# Substitutions in an antibody Fv against excinuclease ABC subunit C

The target is excinuclease ABC subunit C from Bacteroidota, possibly a single domain of it: MNYVVYILYSEKLNKYYVGQTQNLEERVRKHNQGGAKFTSTGKPWLLIKSITVESRREAIQLERKIKKRGIQRYLNEN

The starting Fv, with its heavy chain (HC) and light chain (LC) each numbered sequentially: VH: EVQLQESGPSLVKPSQTLSLTCSVTGDSEPFALRNWIRKFPGNKLEYMGYIYYFDITGYNPSLESRISITRDTSKNQYYLQLNSVTTEDTATYFCARRIWEMRVFYWGQGTTLTVSS VL: QAVVTQESALTTSPGETVTLTCRSSTGAVTDGNFPNWVQEKPDHLFTGLIGGTNKRAPGVPARFSGSLIGDKAALTITGAQTEDEAIYFCALNFEGVWVFGGGTKLTVL

Predicted structure:
């Protein structure tokens, strides 16, 4: 059972977002076609990295690591 | 190995709609931005707009009232439509694609379209 | 809308180092503008060289490098070659909209 940790970027807002999912395509769709007003103002949210892990625990741990490190800093190191 | 090829008419009359096709080969990346860019006589380039995954589009505000970008994933093609053209729309039209890892535009060969009576 | 400005023409010689610049009317150019450099050769042959300030596209010769110098984006050709004679455009992103400069004609004598 695979989980994906993903990073999105909005060129319009110059902002990064990190999340995790079991269905990457549907989640990217949600960020770009549905959801709150804030995400609609930053479209398109570009998928810039995805990392497959084997468990939900690993996905949550990696997501937290990326958030704590800072998404841009994490991307520069990896 | 990715190839982009523009096709369509070379001449359109004023007030008509121009329609161009970009055919893409060697690329199955669903998250690529698929763009249209044009070059006017006199070496001026204008970014026109893009289509992204799930048919999400964004257009240069200068063209927003006249432009439409669509795609057909089964044919690996995307399309430019520009309404109500004038002689000022005479240009060489390029399709271009961009993915985050490359960060550059990968350009097609260009097709020259003239608007005249 | 923002205006992107480049030198209209520069001349260099084979083996020399030349730097082309790209200025924004809105202020200093930063990485957040994702500076892009594109080479045009005869018959509309456009080749993307550099994106995201300094990321060289695959297959682009190492003599091409990108940077930020002062308030501008820069393309440096270290050891110019005769085949580098071309028009070079820069493009900057402003809140999701790309704006191209007027291009620099580089002559290599």
């Amino acid at each position: 059972m695979n989980y994906v940790v993903y990073i999105l970027y909005s060129e319009k807002l110059n902002k990064y977002y990190v999340g995790q999912t079991q269905n990457l395509e549907e989640r990217v769709r949600k960020h770009n076609q549905g959801g709150a007003k804030f995400t609609s103002t930053g479209k398109p949210w570009l998928l810039i990295k995805s990392i497959t892990v084997e468990s939900r625990r690993e996905a949550i741990q990696l997501e937290r690591k990326i958030k704590k490190r800072g998404i841009q800093r994490y991307l520069n190191e990896n | 190995e990715v190839q982009l090829q523009e096709s369509g008419p070379s001449l359109v009359k004023p007030s008509q709609t121009l329609s161009l096709t970009c055919s893409v080969t060697g690329d199955s990346e669903p998250f690529a931005l698929r763009n249209w860019i044009r070059k006017f006589p006199g070496n001026k380039l204008e970014y026109m707009g893009y289509i992204y995954y799930f048919d999400i589009t964004g257009y240069n505000p200068s063209l927003e009232s006249r432009i439409s970008i669509t795609r057909d994933t089964s044919k690996n093609q995307y399309y430019l439509q520009l309404n109500s053209v004038t002689t000022e729309d005479t240009a060489t039209y390029f399709c271009a694609r961009r993915i985050w890892e490359m960060r550059v535009f990968y350009w097609g060969q260009g097709t020259t379209l003239t608007v005249s009576s | 809308q923002a205006v992107v400005t480049q030198e209209s023409a520069l001349t260099t010689s084979p083996g020399e180092t030349v730097t082309l610049t790209c200025r924004s009317s809105t202020g200093a150019v930063t990485d957040g503008n994702f500076p892009n450099w594109v080479q045009e050769k005869p018959d509309h042959l456009f080749t993307g060289l550099i994106g995201g300030t300094n990321k060289r596209a695959p297959g682009v010769p190492a003599r091409f490098s990108g940077s930020l110098i002062g308030d501008k984006a820069a393309l440096t050709i270290t050891g110019a070659q005769t085949e580098d004679e071309a028009i070079y455009f820069c493009a900057l992103n402003f809140e999701g909209v790309w704006v191209f400069g007027g291009g620099t004609k580089l002559t290599v004598l």

All structures and binding outcomes here are computed predictions, and none comes from an assay.

Variant 1 applies LC F34Y+G96K to the starting design. LC F34 packs on target Y9, while LC G96 only grazes target E11 and K12. Predicted binding worsens sharply. The model cannot place the complex confidently, so no contacts explain the loss.

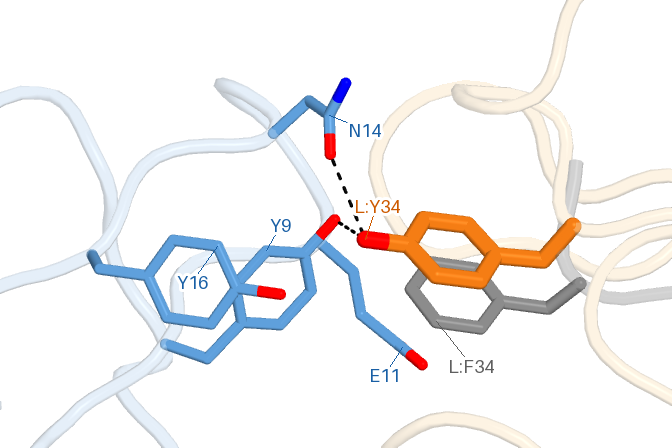
LC F34Y near target Y9, E11, N14 and Y16, with the old side chain gray, the new one orange and the target's residues blue. Only one of the repeated predictions is pictured each time, with dashes for its possible hydrogen bonds; the description keeps to bonds found in a majority of the models.

Variant 2 is HC Y50R with LC F34M, replacing rings that rest on target P44 and Y9, respectively. Under this pair, predicted affinity goes down. Again no reliable pose emerges, so the cost of removing either ring is unclear.

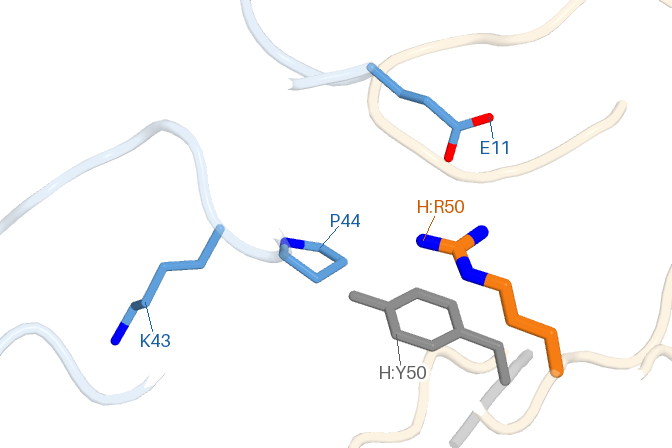
HC Y50R near target E11, K43 and P44.

Variant 3 is HC F54L with LC G32A+F34E. HC F54 packs on target R29 and LC F34 on target Y9; LC G32 has no stable contact. The model expects binding to rise, making this the running best. HC L54 keeps target R29, LC A32 reaches target N14, and HC Y53 gains target V28. LC E34 lies against target E11, a like charge, so the added packing may outweigh some repulsion.

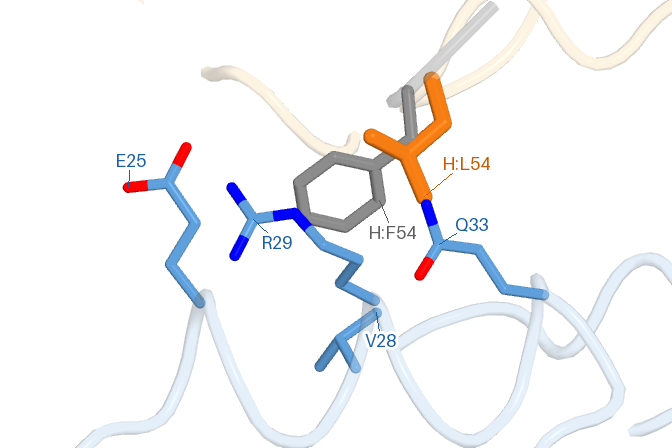
HC F54L near target E25, V28, R29 and Q33.

Variant 4 is HC F31L with LC E34F. HC F31, in CDR-H1, packs on target E25, V28 and L47, and LC E34, in CDR-L1, sits against target E11. For predicted binding, the pair is highly beneficial and becomes the running best. In a shifted pose, HC L31 keeps only target L47, LC F34 packs on target Y9 and E11, and HC T57 makes a backbone hydrogen bond to target K43. Relief of the charge repulsion plausibly helps, though neither substitution is tested alone.

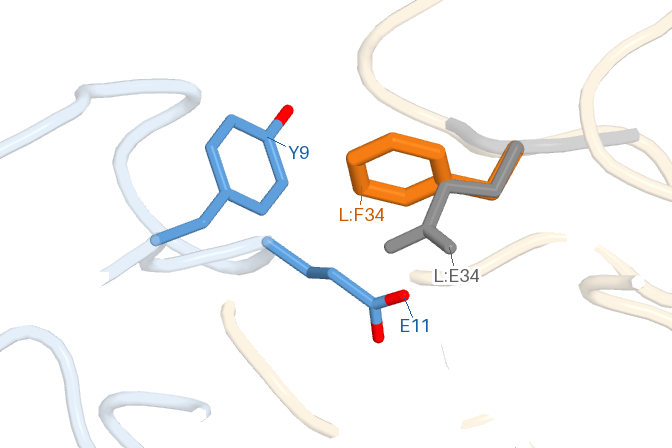
LC E34F near target Y9 and E11, with the old binder laid onto the new pose.

Variant 5 is HC Y52E+Y53H, in CDR-H2. HC Y52 packs on target L46 and hydrogen-bonds to the target L47 backbone, and HC Y53 packs on target V28 and L47. Predicted binding worsens greatly. The pose moves, HC E52 finds no lasting partner, and HC H53 retains only target L47. These polar replacements probably suit the hydrophobic patch poorly.

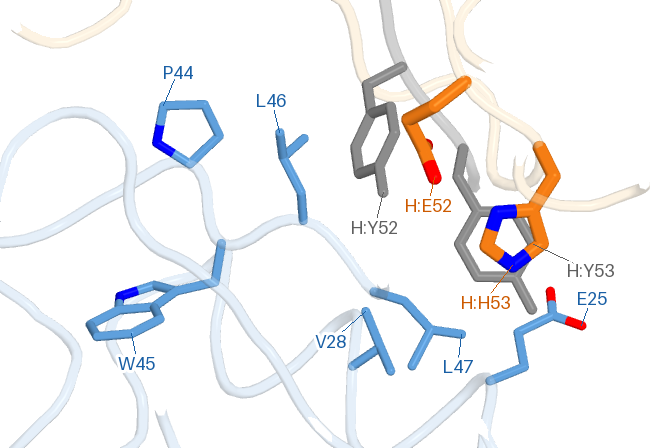
HC Y52E+Y53H near target V28, L46 and L47.

Variant 6 is HC L54Y with LC D31T+W98R. HC L54 lies on target E25, V28 and R29 in a helix; neither LC residue holds a contact. Under these substitutions, computed affinity drops steeply. HC Y54 adds a hydrogen bond to the target E25 backbone, and LC R98 forms a salt bridge with target E11. The pose shifts, however, and losing the bond from HC T57 to target K43 may help cancel those gains.

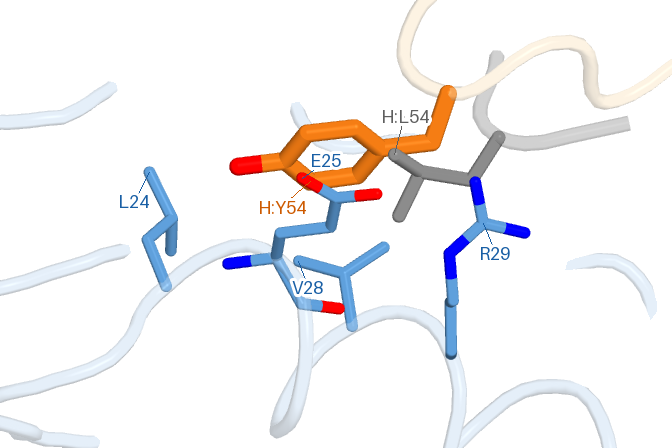
HC L54Y near target L24, E25, V28 and R29.

Variant 7 is HC Y50R+T57S. HC Y50 packs on target P44, and HC T57 has its backbone bond to target K43. The model expects binding to fall. In a shifted pose, HC R50 pairs with target E11 and HC S57 loses contact. The salt bridge seems a poor trade for the hold on the target's K43–P44 loop.

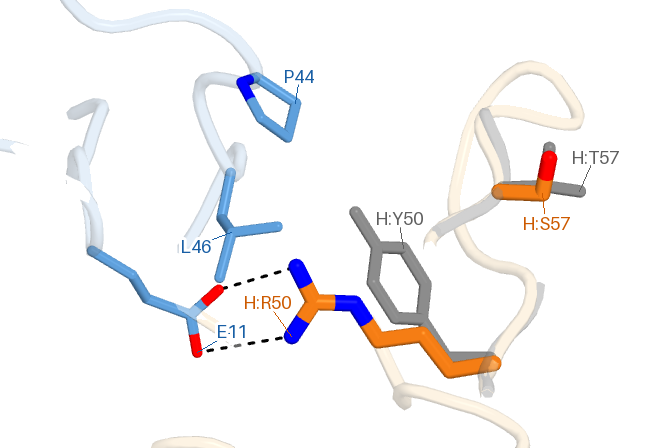
HC Y50R+T57S near target E11, P44 and L46, with the old binder laid onto the new pose.

Variant 8 is HC Y53H with LC G96R. HC Y53 covers target V28 and L47, and LC G96 brushes target K12. For predicted binding, the pair is very harmful. The Fv adopts a different pose, with HC H53 on target V28 and R29 and hydrogen-bonded to target N32, and LC R96 against target E11. As in variant 1, a long basic side chain may be hard to fit at this CDR-L3 glycine.

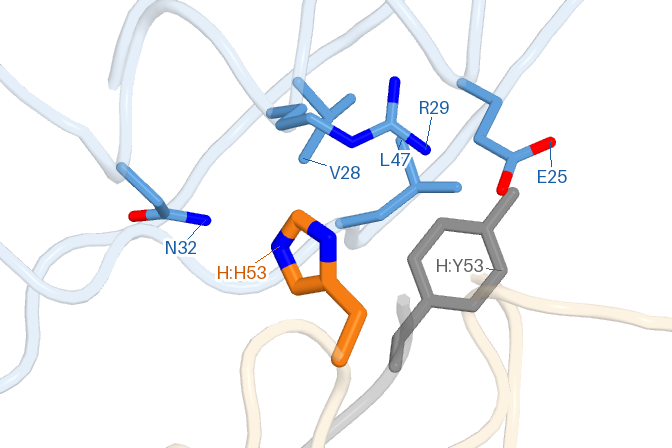
HC Y53H near target V28, R29, N32 and L47.

Variant 9 is HC L54Y with LC F34Y. HC L54 packs on target E25, V28 and R29, and LC F34 on target Y9 and E11. Predicted binding worsens. LC Y34 adds hydrogen bonds to target Y9 and the target E11 backbone, while HC Y54 loses target V28. Leucine may fit the helix better than the bulkier ring does.

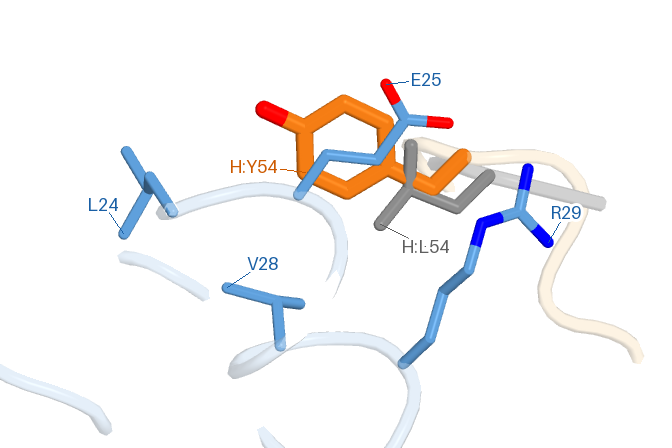
HC L54Y near target L24, E25, V28 and R29.

Variant 10 is HC L31S+Y52D with LC F34W. HC L31 touches target L47, HC Y52 holds target L46 and the L47 backbone, and LC F34 touches target Y9 and E11. Under this set, predicted affinity goes far down. The pose shifts: HC S31 moves to target I48, HC D52 hardly reaches target L46, and LC W34 packs on and hydrogen-bonds to target Y9. An acid beside target L46 is again a suspect.

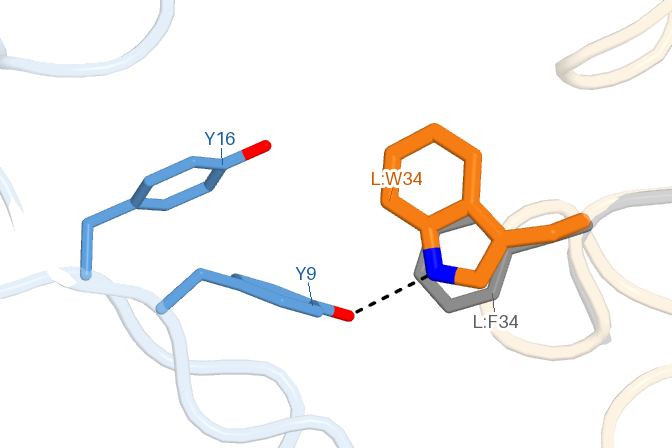
LC F34W near target Y9 and Y16, with the old binder laid onto the new pose.

Variant 11 is HC I56L+R98K. HC I56 packs on target N32 and K43, and HC R98, in CDR-H3, forms a salt bridge with target E11. The model expects binding to fall heavily. The pose shifts, HC L56 keeps only target N32, and HC K98 makes no steady contact. Lysine preserves the charge but may lack the reach and geometry of arginine.

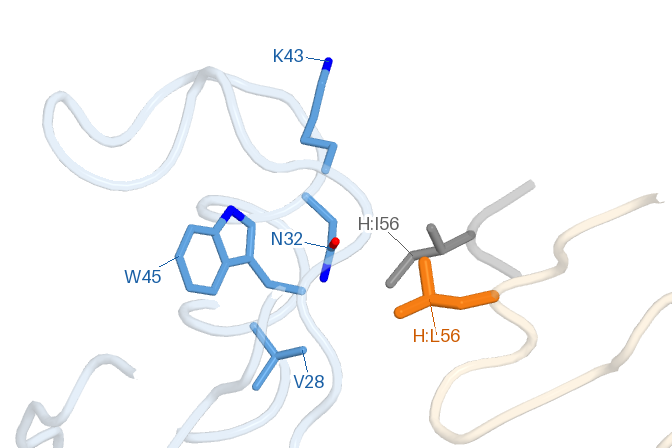
HC I56L near target V28, N32, K43 and W45.

Variant 12 is HC L54F+T57V. HC L54 rests on target E25, V28 and R29, and HC T57 bonds to target K43. For predicted binding, the pair is strongly harmful. HC F54 stays on the helix, with a backbone hydrogen bond to target R29, but HC V57 loses target K43. That loss, the returning ring or both could be responsible.

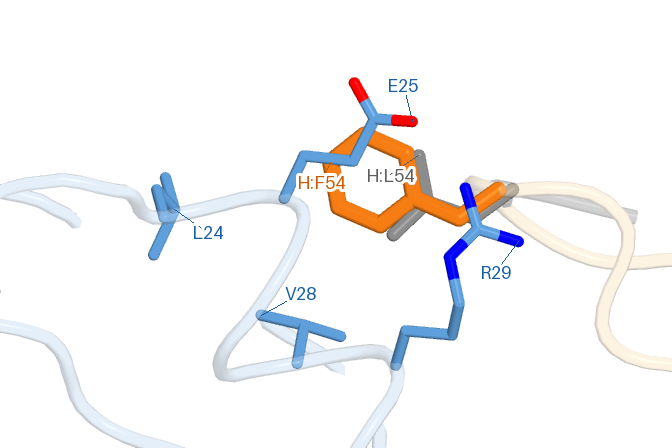
HC L54F near target L24, E25, V28 and R29.

Variant 13 is HC L33I+Y52A. Both old residues pack on target L46, and HC Y52 also bonds to the target L47 backbone. Predicted binding improves, and this becomes the running best. The new side chains only skim target L46, but the pose shifts so that HC Y50 leaves target P44 to cover it, and HC L31 extends to target I48 and K49. The bond from HC T57 to target K43 proves dispensable here. Alanine may make room for this seating without the charge that the acids brought.

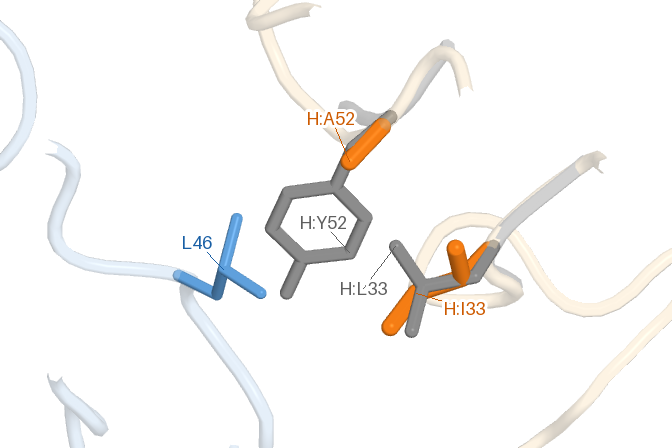
HC L33I+Y52A near target L46, with the old binder laid onto the new pose.

Variant 14 is HC L54Y+W100F with LC A57G. HC L54 packs on target E25, V28 and R29, HC W100 packs on target Y9, Y16 and I48, and LC A57 has no stable contact. Under these substitutions, computed affinity goes down markedly. HC F100 keeps the same partners and HC Y54 reaches target L24, but HC Y53 loses target V28. The added ring may displace its neighbor, and the smaller HC F100 may cover less surface.

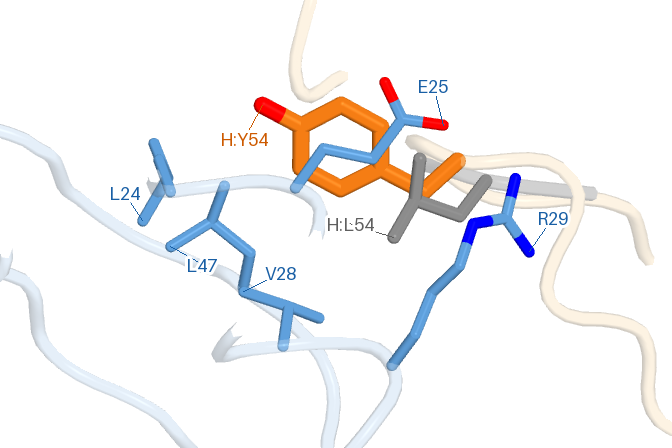
HC L54Y near target L24, E25, V28 and R29.

Variant 15 is HC I33F+A52Y, at two positions that just brush target L46. The model expects binding to fall. Both rings pack on target L46, and HC Y52 regains the target L47 backbone bond. However, HC Y50 loses target L46, and target K49 loses both its packing with HC L31 and its salt bridge with HC E101. Bulk here seems to cost contacts elsewhere.

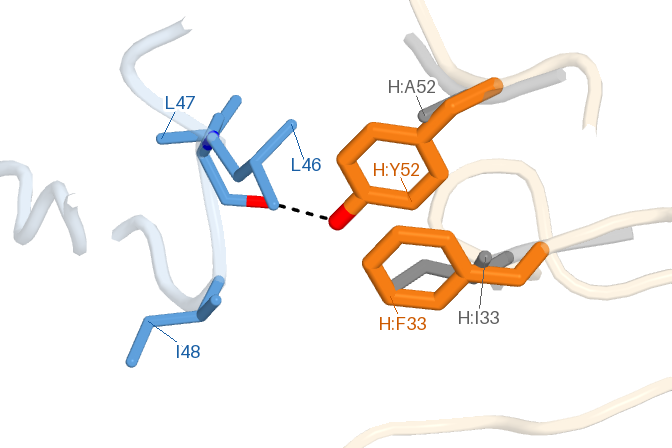
HC I33F+A52Y near target L46, L47 and I48.

Variant 16 is HC L54Y+R98M. HC L54 sits on target E25, V28 and R29, while HC R98 now only grazes target E11. For predicted binding, the pair is severely harmful. HC M98 makes no lasting contact, and although HC Y54 hydrogen-bonds to the helix, HC Y53 again loses target V28. The salt bridge from HC E101 to target K49 also goes. Crowding at the helix and the lost charge may both contribute.

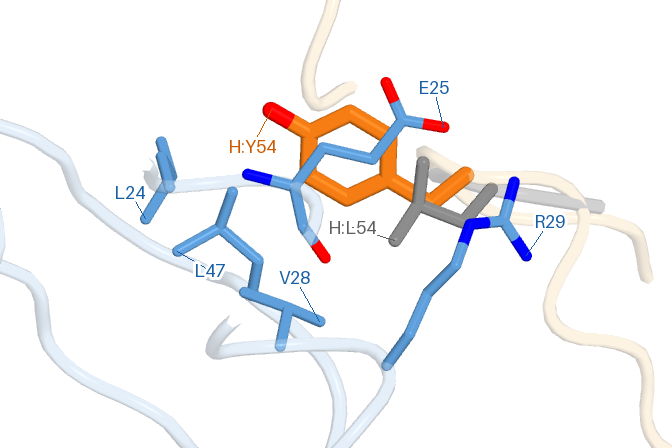
HC L54Y near target L24, E25, V28 and R29.

Variant 17 is HC R34W+L54Y. HC R34 has no steady target contact, and HC L54 packs on target E25, V28 and R29. Predicted binding worsens substantially, even though HC R98 regains its salt bridge with target E11. HC Y54 bonds to the helix, and HC Y53 once more comes off target V28, again suggesting crowding. HC W34 stays clear of the target, so contacts cannot reveal its share.

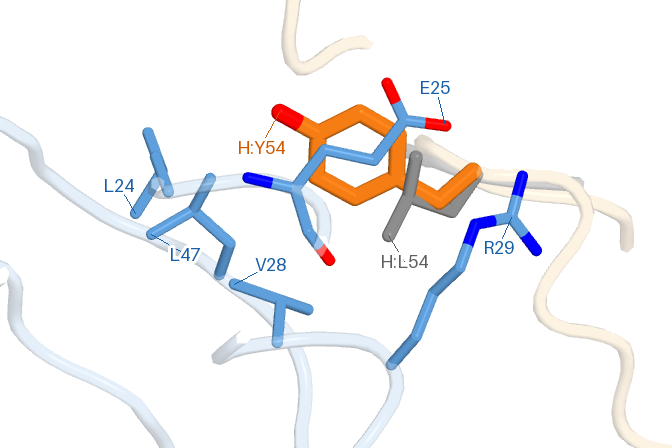
HC L54Y near target L24, E25, V28 and R29.

The overall best is variant 13, which carries HC F31L+L33I+Y52A+F54L and LC G32A. It has a confidently modelled interface and is predicted to bind far better than the starting design.

Its sequence is: VH: EVQLQESGPSLVKPSQTLSLTCSVTGDSEPLAIRNWIRKFPGNKLEYMGYIAYLDITGYNPSLESRISITRDTSKNQYYLQLNSVTTEDTATYFCARRIWEMRVFYWGQGTTLTVSS VL: QAVVTQESALTTSPGETVTLTCRSSTGAVTDANFPNWVQEKPDHLFTGLIGGTNKRAPGVPARFSGSLIGDKAALTITGAQTEDEAIYFCALNFEGVWVFGGGTKLTVL

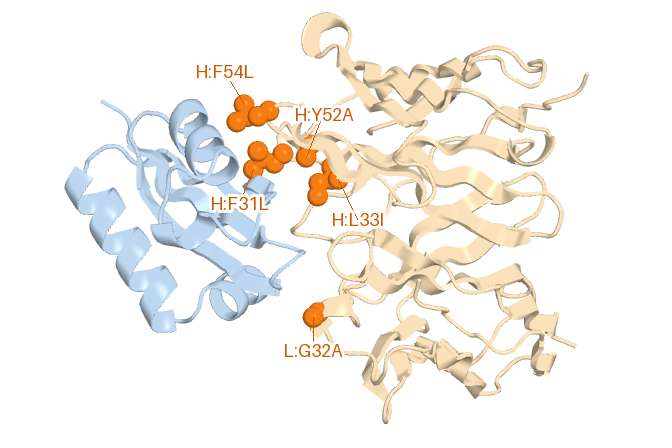
The final complex, with the target pale blue, the binder pale orange and side chains that differ from the start as orange spheres.

The predictions favor hydrophobic packing along the target's L46–K49 strand and the nearby helix. HC L31 lies along the strand, HC Y50 covers target L46, HC Y53 spans target V28 and L47, and HC L54 fits against target E25, V28 and R29. Modest, uncharged side chains at HC 33 and 52 appear to permit this arrangement. Aromatic HC W100 covers target Y9, Y16 and I48, with LC F34 also on target Y9. Around this core, HC I56 meets target P44, LC A32 meets target N14 and LC E95 meets target K12. HC E101 forms a salt bridge with target K49, while HC R103 and LC N93 hydrogen-bond to target N76 and E11, respectively.

The predictions disfavor rings at HC 54, acids at HC 52 or LC 34, histidine at HC 53, arginine at HC 50, basic residues at LC 96 and replacement of HC R98. Each was tested alongside other substitutions, so these are trends. An added hydrogen bond or salt bridge often accompanies weaker predicted binding, so the model appears to favor good overall fit above any one polar contact.